The target is a cupin domain-containing protein from Streptomyces.

Target sequence: MAVDGSGTHTTALVRWEPGTDTSPAGVVRHDGWEEVYLLEGSMRDLTLGETFSRGFYTCRPPGMPHGPWVSEEGVTMLVITYPEAAAGR

Starting nanobody, numbered sequentially along the chain: QVQLQESGGGLEQPGGSLRLSCATSGVTSSIYLMGWYRQAPGKQRELVATFISTGPPYYADFVEGRFTISRDNAKNTVYLQMNGLRPEDTAVYYCHAFVIDRELRRGRDYWGQGTQVTVSS

The two are predicted to dock like this:
Amino acid sequence: MAVDGSGTHTTALVRWEPGTDTSPAGVVRHDGWEEVYLLEGSMRDLTLGETFSRGFYTCRPPGMPHGPWVSEEGVTMLVITYPEAAAGR
Amino acid sequence: QVQLQESGGGLEQPGGSLRLSCATSGVTSSIYLMGWYRQAPGKQRELVATFISTGPPYYADFVEGRFTISRDNAKNTVYLQMNGLRPEDTAVYYCHAFVIDRELRRGRDYWGQGTQVTVSS
Repeated sequence: MAVDGSGTHTTALVRWEPGTDTSPAGVVRHDGWEEVYLLEGSMRDLTLGETFSRGFYTCRPPGMPHGPWVSEEGVTMLVITYPEAAAGR
Repeated sequence: QVQLQESGGGLEQPGGSLRLSCATSGVTSSIYLMGWYRQAPGKQRELVATFISTGPPYYADFVEGRFTISRDNAKNTVYLQMNGLRPEDTAVYYCHAFVIDRELRRGRDYWGQGTQVTVSS
């Protein structure tokens, strides 16, 4: 995990183990922008019924609801988060 | 090419009502969310209401039951009925769509040009 000097802009490699299921957390939202790039494996969005796999990229605006997710085989992803003011950089 | 066109903004008195419309065109992929954000001067854009896929709508807490999102799939149009308007609802209201493009392997955001809602104090 890398965090910029201010601690408000983060970049992380995130691994979910096979069988990960975020259903107990439900649909979630966050206050800042979130970019996600899938590096290995896959995850299924239970609301959309869509499975995303290696190579998939998305950028979500602040407050956008998403999930819950299931990753049967596990997934590795690059996750980048930052506040809206930093998006103009 | 996805295009979003808002209409229905305007000037209202406190307690009044407005109905916003957003027509979509050019959508050939899955729409994950479609709804409304707003932005007041000097503030960050904030979610007002959205449909998540085919599920029930999601509302921000500040809506407090005053706004209702609806859709007409035959017209590819989403509406926001705004009742009980307050001066703090004054903002530019943006239509937003989050579209899954499987060929490009991307989730993409589309925004309309915005429509001004002004509620006098």

All structures and outcomes here are computed predictions, with no experimental check.

Does replacing the binder's Arg106 with His and Asp109 with Phe, both in CDR3, damage binding?

Prediction: It does; binding suffers, and the starting design stays the parent. Arg106 lies against target Tyr57 and Asp109 against target Pro61, but the mutant has no reliable docked position. Neither replacement can be blamed individually.

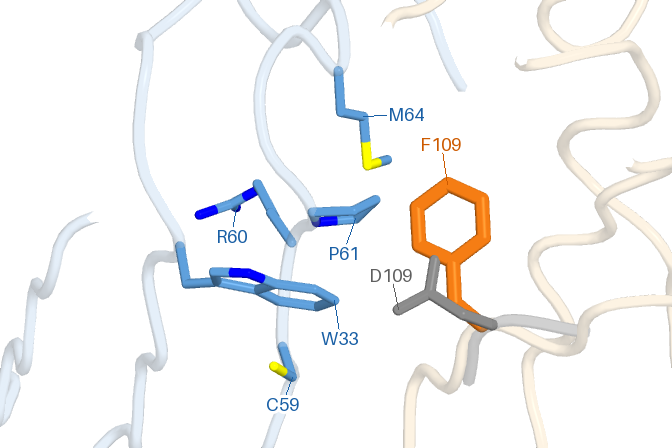
Asp109 to Phe near target Cys59, Arg60 and Pro61, with the old side chain gray, the new one orange and target residues blue. Dashes in these pictures mark polar contacts in a single prediction; the discussion ignores those that don't recur across predictions.

Is the mutant with binder Arg106 to Met a poorer binder than the parent?

Prediction: No, an equivalent one, and the parent stays. Met rests against target Tyr57 as Arg does, while binder Tyr58 gains contact with target Val27. The positive charge at 106 appears dispensable.

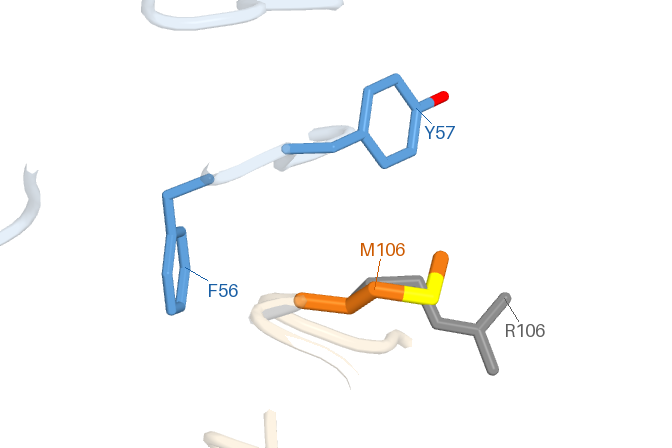
Arg106 to Met beside target Phe56 and Tyr57.

Plainly put, does binder Arg106 to Phe help or harm binding?

Prediction: Neither, really, so it is set aside. The ring only grazes target Phe56 and Tyr57. Binder Gly107 gains a backbone hydrogen bond with target Cys59 and binder Asp109 meets target Trp33, perhaps offsetting the looser fit.

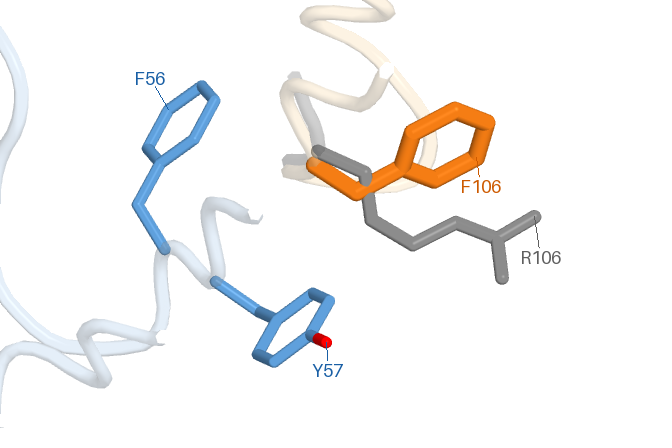
Arg106 to Phe beside target Phe56 and Tyr57.

Would Arg102 to Phe, in the binder's CDR3, change how it binds?

Prediction: No, binding is essentially unchanged, and the parent stays. The salt bridge to target Glu50 disappears, but the ring sits against Glu50 and Phe56, and binder Phe98 reaches target Thr58. The added packing may compensate for the lost charge pair.

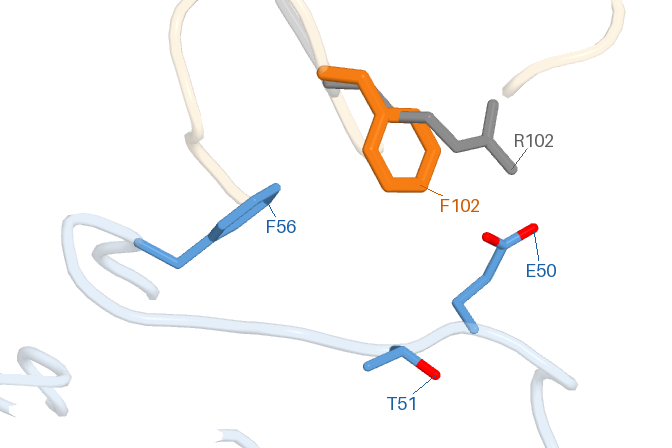
Arg102 to Phe near target Glu50, Thr51 and Phe56.

Does the mutant with binder Arg106 to Tyr bind less well than the parent?

Prediction: Yes, less well, and it is dropped. Where Arg leans on target Tyr57, this mutant yields no dependable arrangement. Phe is tolerated here, so the extra hydroxyl may be the problem, though no contact shows why.

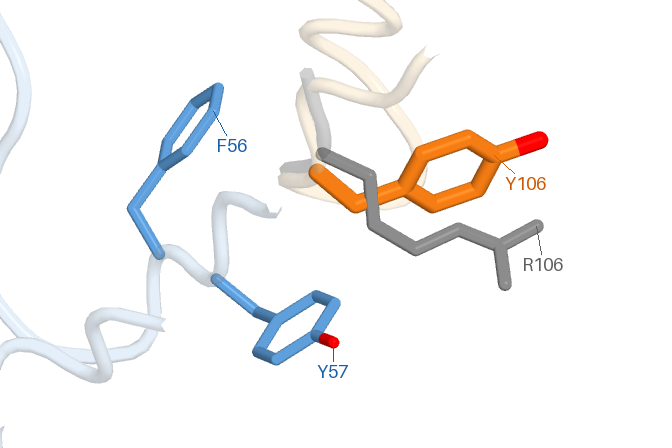
Arg106 to Tyr beside target Phe56 and Tyr57.

Do Ile52 to Phe in CDR2 and Asp109 to Asn in CDR3 make the binder stick better?

Prediction: Yes, binding improves greatly, and this mutant becomes the parent. Ile52 touches target Pro65, whereas the larger Phe also covers Val27, Thr47 and Leu48, a mostly nonpolar patch formed by loops. At 109, contact with target Pro61 gives way to a hydrogen bond with the Cys59 backbone. Unlike charged Asp, the neutral amide can donate such a bond. This mutant alone cannot apportion the credit.

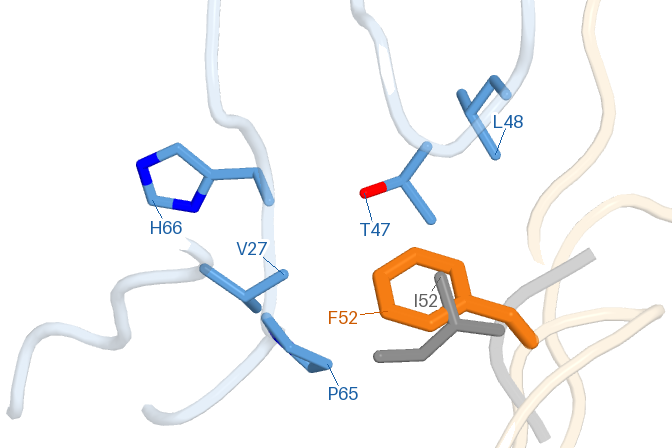
Ile52 to Phe among target Val27, Thr47, Leu48 and Pro65.

Do Arg105 to Thr and Asn109 to Trp, in the binder's CDR3, damage binding?

Prediction: They do; binding suffers badly, and both are discarded. In the parent, Arg105 hydrogen bonds to the backbone of target Arg54, lies along Gly55 and Phe56, and pairs its own backbone with Tyr57. Asn109 holds target Cys59. The mutant cannot be placed with confidence, possibly because Thr is too short, Trp too bulky, or both.

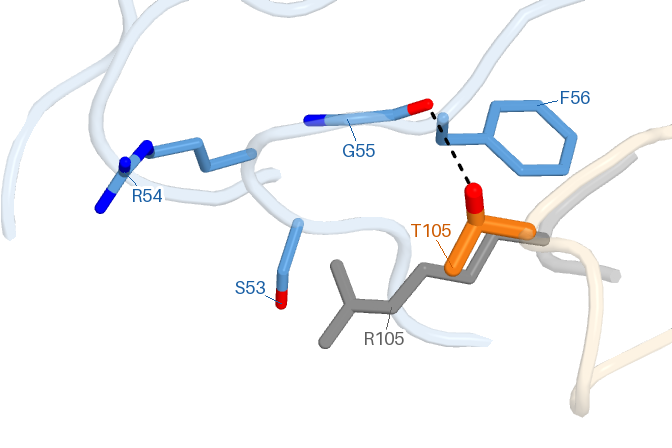
Arg105 to Thr near target Ser53, Arg54, Gly55 and Phe56.

Is the mutant with binder Arg105 to Lys a poorer binder than the parent?

Prediction: No, it is a better binder and becomes the parent. Lys keeps the contacts with target Arg54 through Tyr57 and adds a hydrogen bond to target Ser53. It preserves length and charge, and its compact amino tip may fit this turn more neatly than the broad guanidinium of Arg.

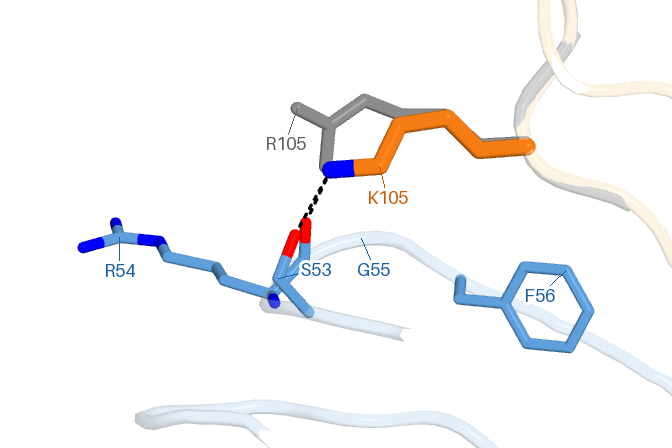
Arg105 to Lys near target Ser53, Arg54, Gly55 and Phe56.

Do binder Tyr32 to Asn in CDR1, Tyr58 to Ile in CDR2 and Leu104 to Ala in CDR3 together help or harm binding?

Prediction: They help, and all three enter the parent. Tyr32 contacts target Leu48 and hydrogen bonds to Glu50, while Asn merely brushes them. Ile58 keeps the contact with target Pro65 and trades Val27 for Arg29. Position 104 has no lasting target contact either way. These contacts do not explain the gain, and no replacement is tested separately.

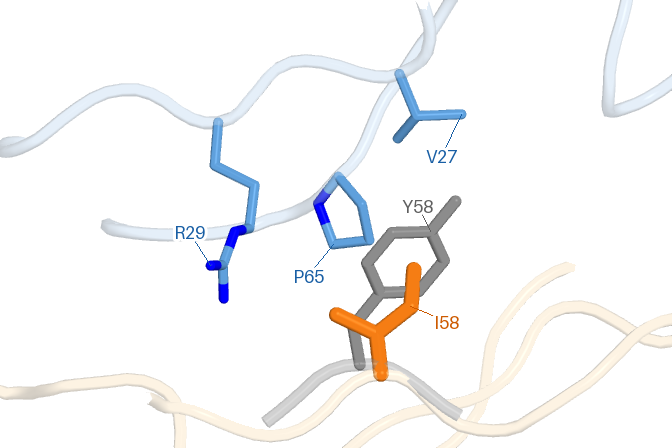
Tyr58 to Ile near target Val27, Arg29 and Pro65.

Would binder Phe52 to Trp leave binding any different from the parent's?

Prediction: No, essentially no different, so Phe stays. Trp still covers target Thr47, Leu48 and Pro65 and extends to Val27, but binder Leu33 loses touch with Pro65. The patch seems to accept a larger ring without rewarding it.

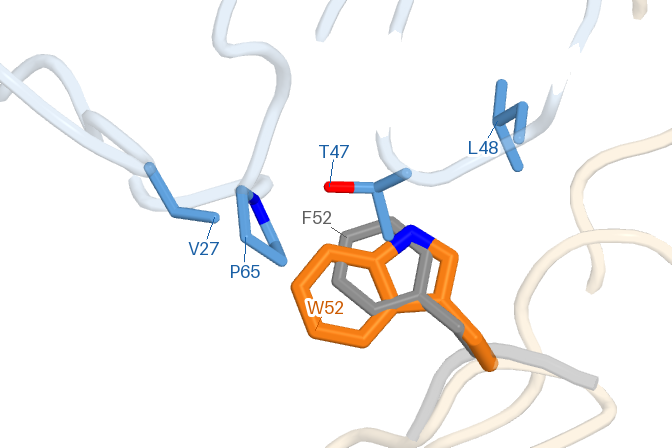
Phe52 to Trp among target Val27, Thr47, Leu48 and Pro65.

Does the mutant with Ile100 to Leu and Arg102 to Lys, both in the binder's CDR3, bind less well?

Prediction: No, just as well, and the parent stays. Leu keeps the contacts with target Glu50 and Phe52 and adds Phe56. Lys retains the salt bridge to target Glu50 and also rests against it. Both replacements conserve the side chain's character, which probably explains the tolerance.

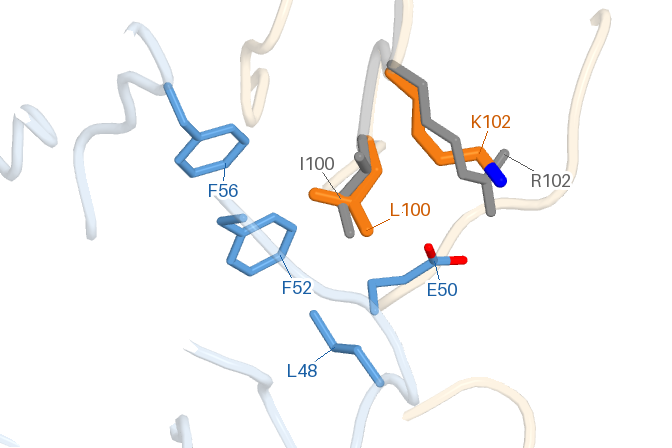
Ile100 to Leu and Arg102 to Lys near target Glu50, Phe52 and Phe56.

What about Arg102 to Phe with Gly107 to Glu in CDR3: does the binder stick better?

Prediction: No, binding is far worse, and the pair is rejected. Phe102 again exchanges the salt bridge to target Glu50 for packing against Glu50 and Phe56. Gly107 bonds through its backbone to target Tyr57 and Thr58. Glu keeps the Tyr57 pairing, touches target Phe52 and Thr58, hydrogen bonds to the Cys59 backbone and forms a salt bridge with Arg60.

Despite these and other gains, binder Leu33, Gln39 and His96 lose their contacts with target Pro65, Glu84 and Pro61, respectively. Since Phe102 is neutral in the starting design, suspicion falls on Glu107, whose side chain may push the binder out of position.

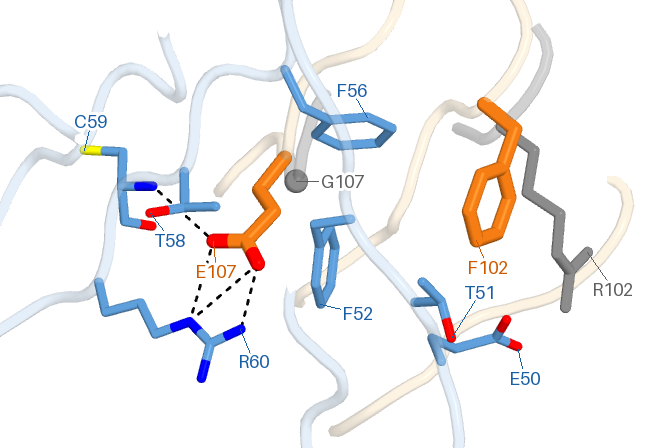
Gly107 to Glu and Arg102 to Phe near target Glu50, Phe56, Thr58 and Arg60.

Does returning binder Phe52 to Ile damage binding?

Prediction: It doesn't; binding is stable, and the parent keeps Phe. Ile misses target Leu48 but still meets Thr47 and Pro65, so a ring is not required. This suggests that Asn109 supplies much of the earlier joint gain, although the surrounding sequence has since changed.

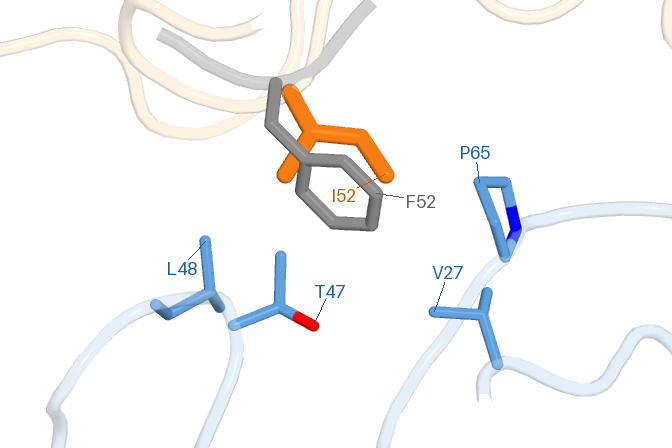
Phe52 to Ile among target Val27, Thr47, Leu48 and Pro65.

Is the mutant with binder Phe52 to Thr a poorer binder than the parent?

Prediction: Yes, a poorer binder, and it is dropped. Thr touches only target Thr47, giving up Leu48 and Pro65, and binder His96 leaves target Pro61. Binder Ser53 and Thr54 gain hydrogen bonds to the target backbone, and binder Leu33 reaches target Leu48, apparently without making up the loss. Ile, Phe and Trp all reach Pro65, so nonpolar bulk at 52 seems to matter.

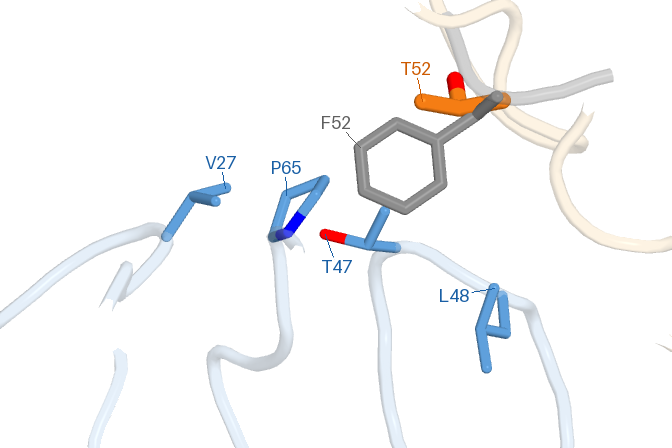
Phe52 to Thr among target Val27, Thr47, Leu48 and Pro65.

Taken together, do binder Tyr59 to Glu in CDR2 and Lys105 to Thr and Asn109 to Leu in CDR3 help or harm binding?

Prediction: They harm it greatly, and none is kept. No trustworthy complex emerges. Tyr59 only skims target Arg29 in the parent, whereas Lys105 grips the stretch from Ser53 to Tyr57 and Asn109 bonds to Cys59. The CDR3 replacements are therefore the likelier causes, though this mutant does not separate them.

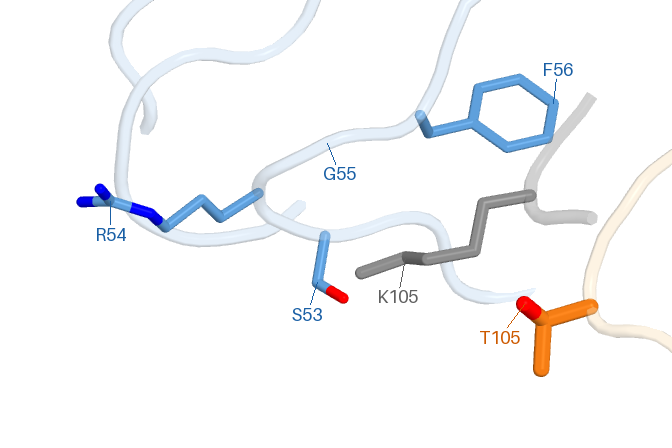
Lys105 to Thr, overlaid on the earlier design's pose, near target Ser53, Arg54, Gly55 and Phe56.

Would binder Asn109 to Trp, on its own, change binding?

Prediction: Yes, binding is much weaker, so Asn stays. Trp keeps a hydrogen bond to the target Cys59 backbone, adds one to Thr58, and presses against Arg60, Pro61 and Met64. Binder Tyr37 and Leu47 gain contacts too. However, binder Leu33 leaves target Pro65, and framework Gln39 and Gln44 lose their hydrogen bonds to target Glu84. The large ring may shift the whole nanobody, so that a richer local contact costs the wider fit.

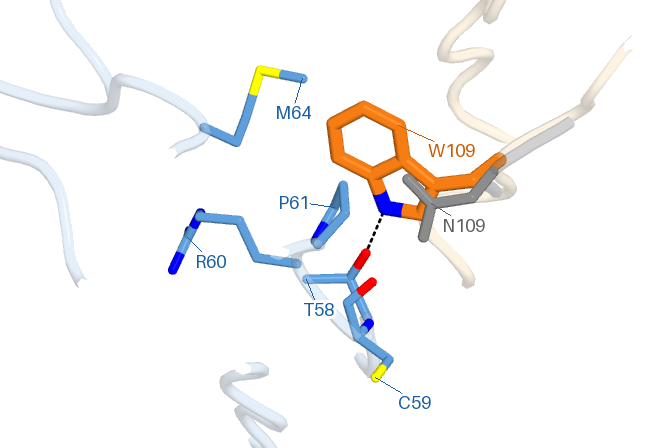
Asn109 to Trp among target Thr58, Cys59, Arg60, Pro61 and Met64.

Does the mutant with Phe98 to Gln and Gly107 to Tyr, in the binder's CDR3, bind less well?

Prediction: Yes, far less well, and both are discarded. Gln keeps the contact Phe makes with target Met64 and adds a hydrogen bond to the Cys59 backbone. Tyr107 stays paired with target Tyr57 and lies against Phe52, Phe56 and Thr58, but loses the hydrogen bond to Thr58. Binder Ile100 loses target Phe52, and binder Lys105 loses target Ser53. Tyr may crowd its neighbors out, although the polar Gln could also contribute.

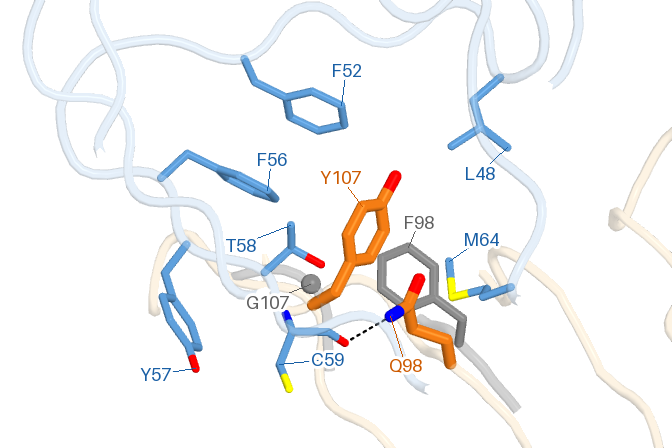
Gly107 to Tyr and Phe98 to Gln near target Phe52, Phe56, Thr58 and Met64.

Do Phe98 to Leu and Ile100 to Val in CDR3 make the binder stick better?

Prediction: No, they make binding worse, and the parent stays. Position 98 still touches target Met64, and position 100 still touches target Glu50 and Phe52. The unchanged partners offer no explanation, but the smaller side chains may fill the space less completely.

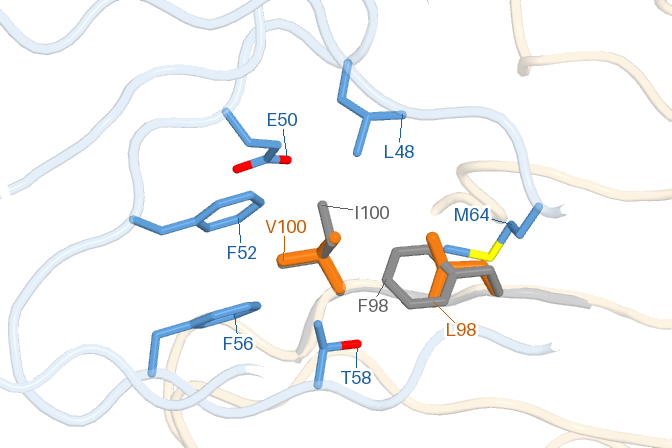
Ile100 to Val and Phe98 to Leu near target Glu50, Phe52 and Met64.

Does binder Asn109 to Leu, on its own, damage binding?

Prediction: It does; binding suffers severely, and Asn is retained. The mutant finds no convincing position on the target. Leu is close to Asn in size, but its side chain cannot hydrogen bond to the target Cys59 backbone. Together with the Trp result, this suggests that 109 needs to be both compact and polar.

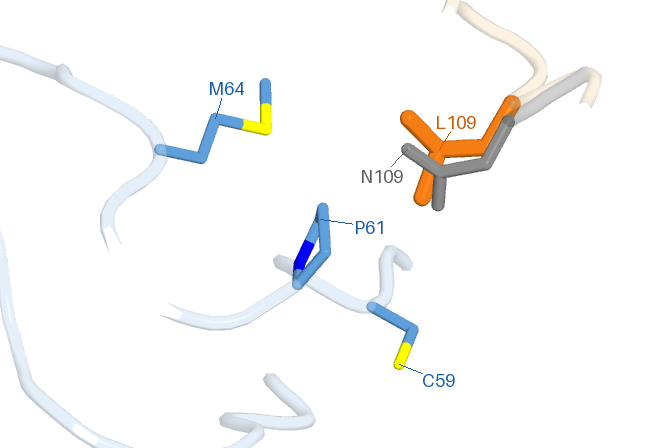
Asn109 to Leu, overlaid on the earlier design's pose, near target Cys59, Pro61 and Met64.

The best design overall carries Tyr32 to Asn, Ile52 to Phe, Tyr58 to Ile, Leu104 to Ala, Arg105 to Lys and Asp109 to Asn. It is predicted to bind far better than the start, through a confidently modelled interface.

Final sequence: QVQLQESGGGLEQPGGSLRLSCATSGVTSSINLMGWYRQAPGKQRELVATFFSTGPPIYADFVEGRFTISRDNAKNTVYLQMNGLRPEDTAVYYCHAFVIDREAKRGRNYWGQGTQVTVSS

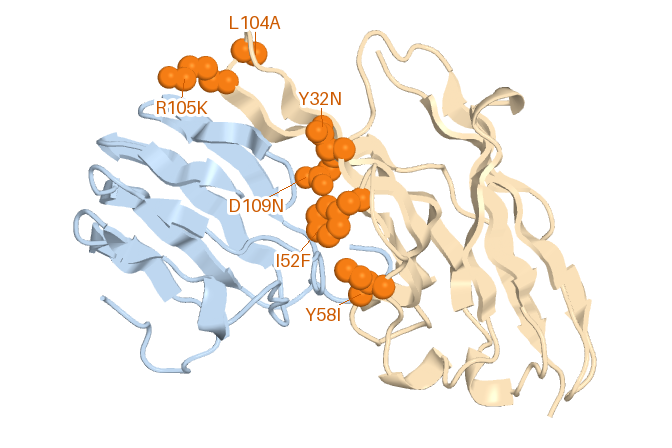
The final complex, with the target pale blue, the binder pale orange and side chains that differ from the start as orange spheres.

The predictions favor a binder whose CDR3 runs along the target strand from Gly55 to Cys59. They favor Lys at 105 to reach target Ser53 and Arg54, Gly at 107 to pair with Tyr57, and a small neutral amide at 109 to bond with the Cys59 backbone.

Around this strand, they favor nonpolar bulk: Ile, Phe or Trp at binder position 52 over target Thr47 and Pro65, Phe98 against target Met64, and Ile or Leu at 100 against target Phe52. Binder Leu33, Tyr37, His96 and Trp111 cover the target's Pro61 to Pro65 loop, while Gln39 and Gln44 hold target Glu84. Positive charge appears optional at 102 and 106.

The predictions disfavor Trp or Leu at 109, Thr at 52 and Tyr at 106. On evidence from combined replacements only, they also disfavor Thr at 105, large side chains at 107, and shrinking 98 and 100 together. New contacts deserve caution whenever they displace existing ones.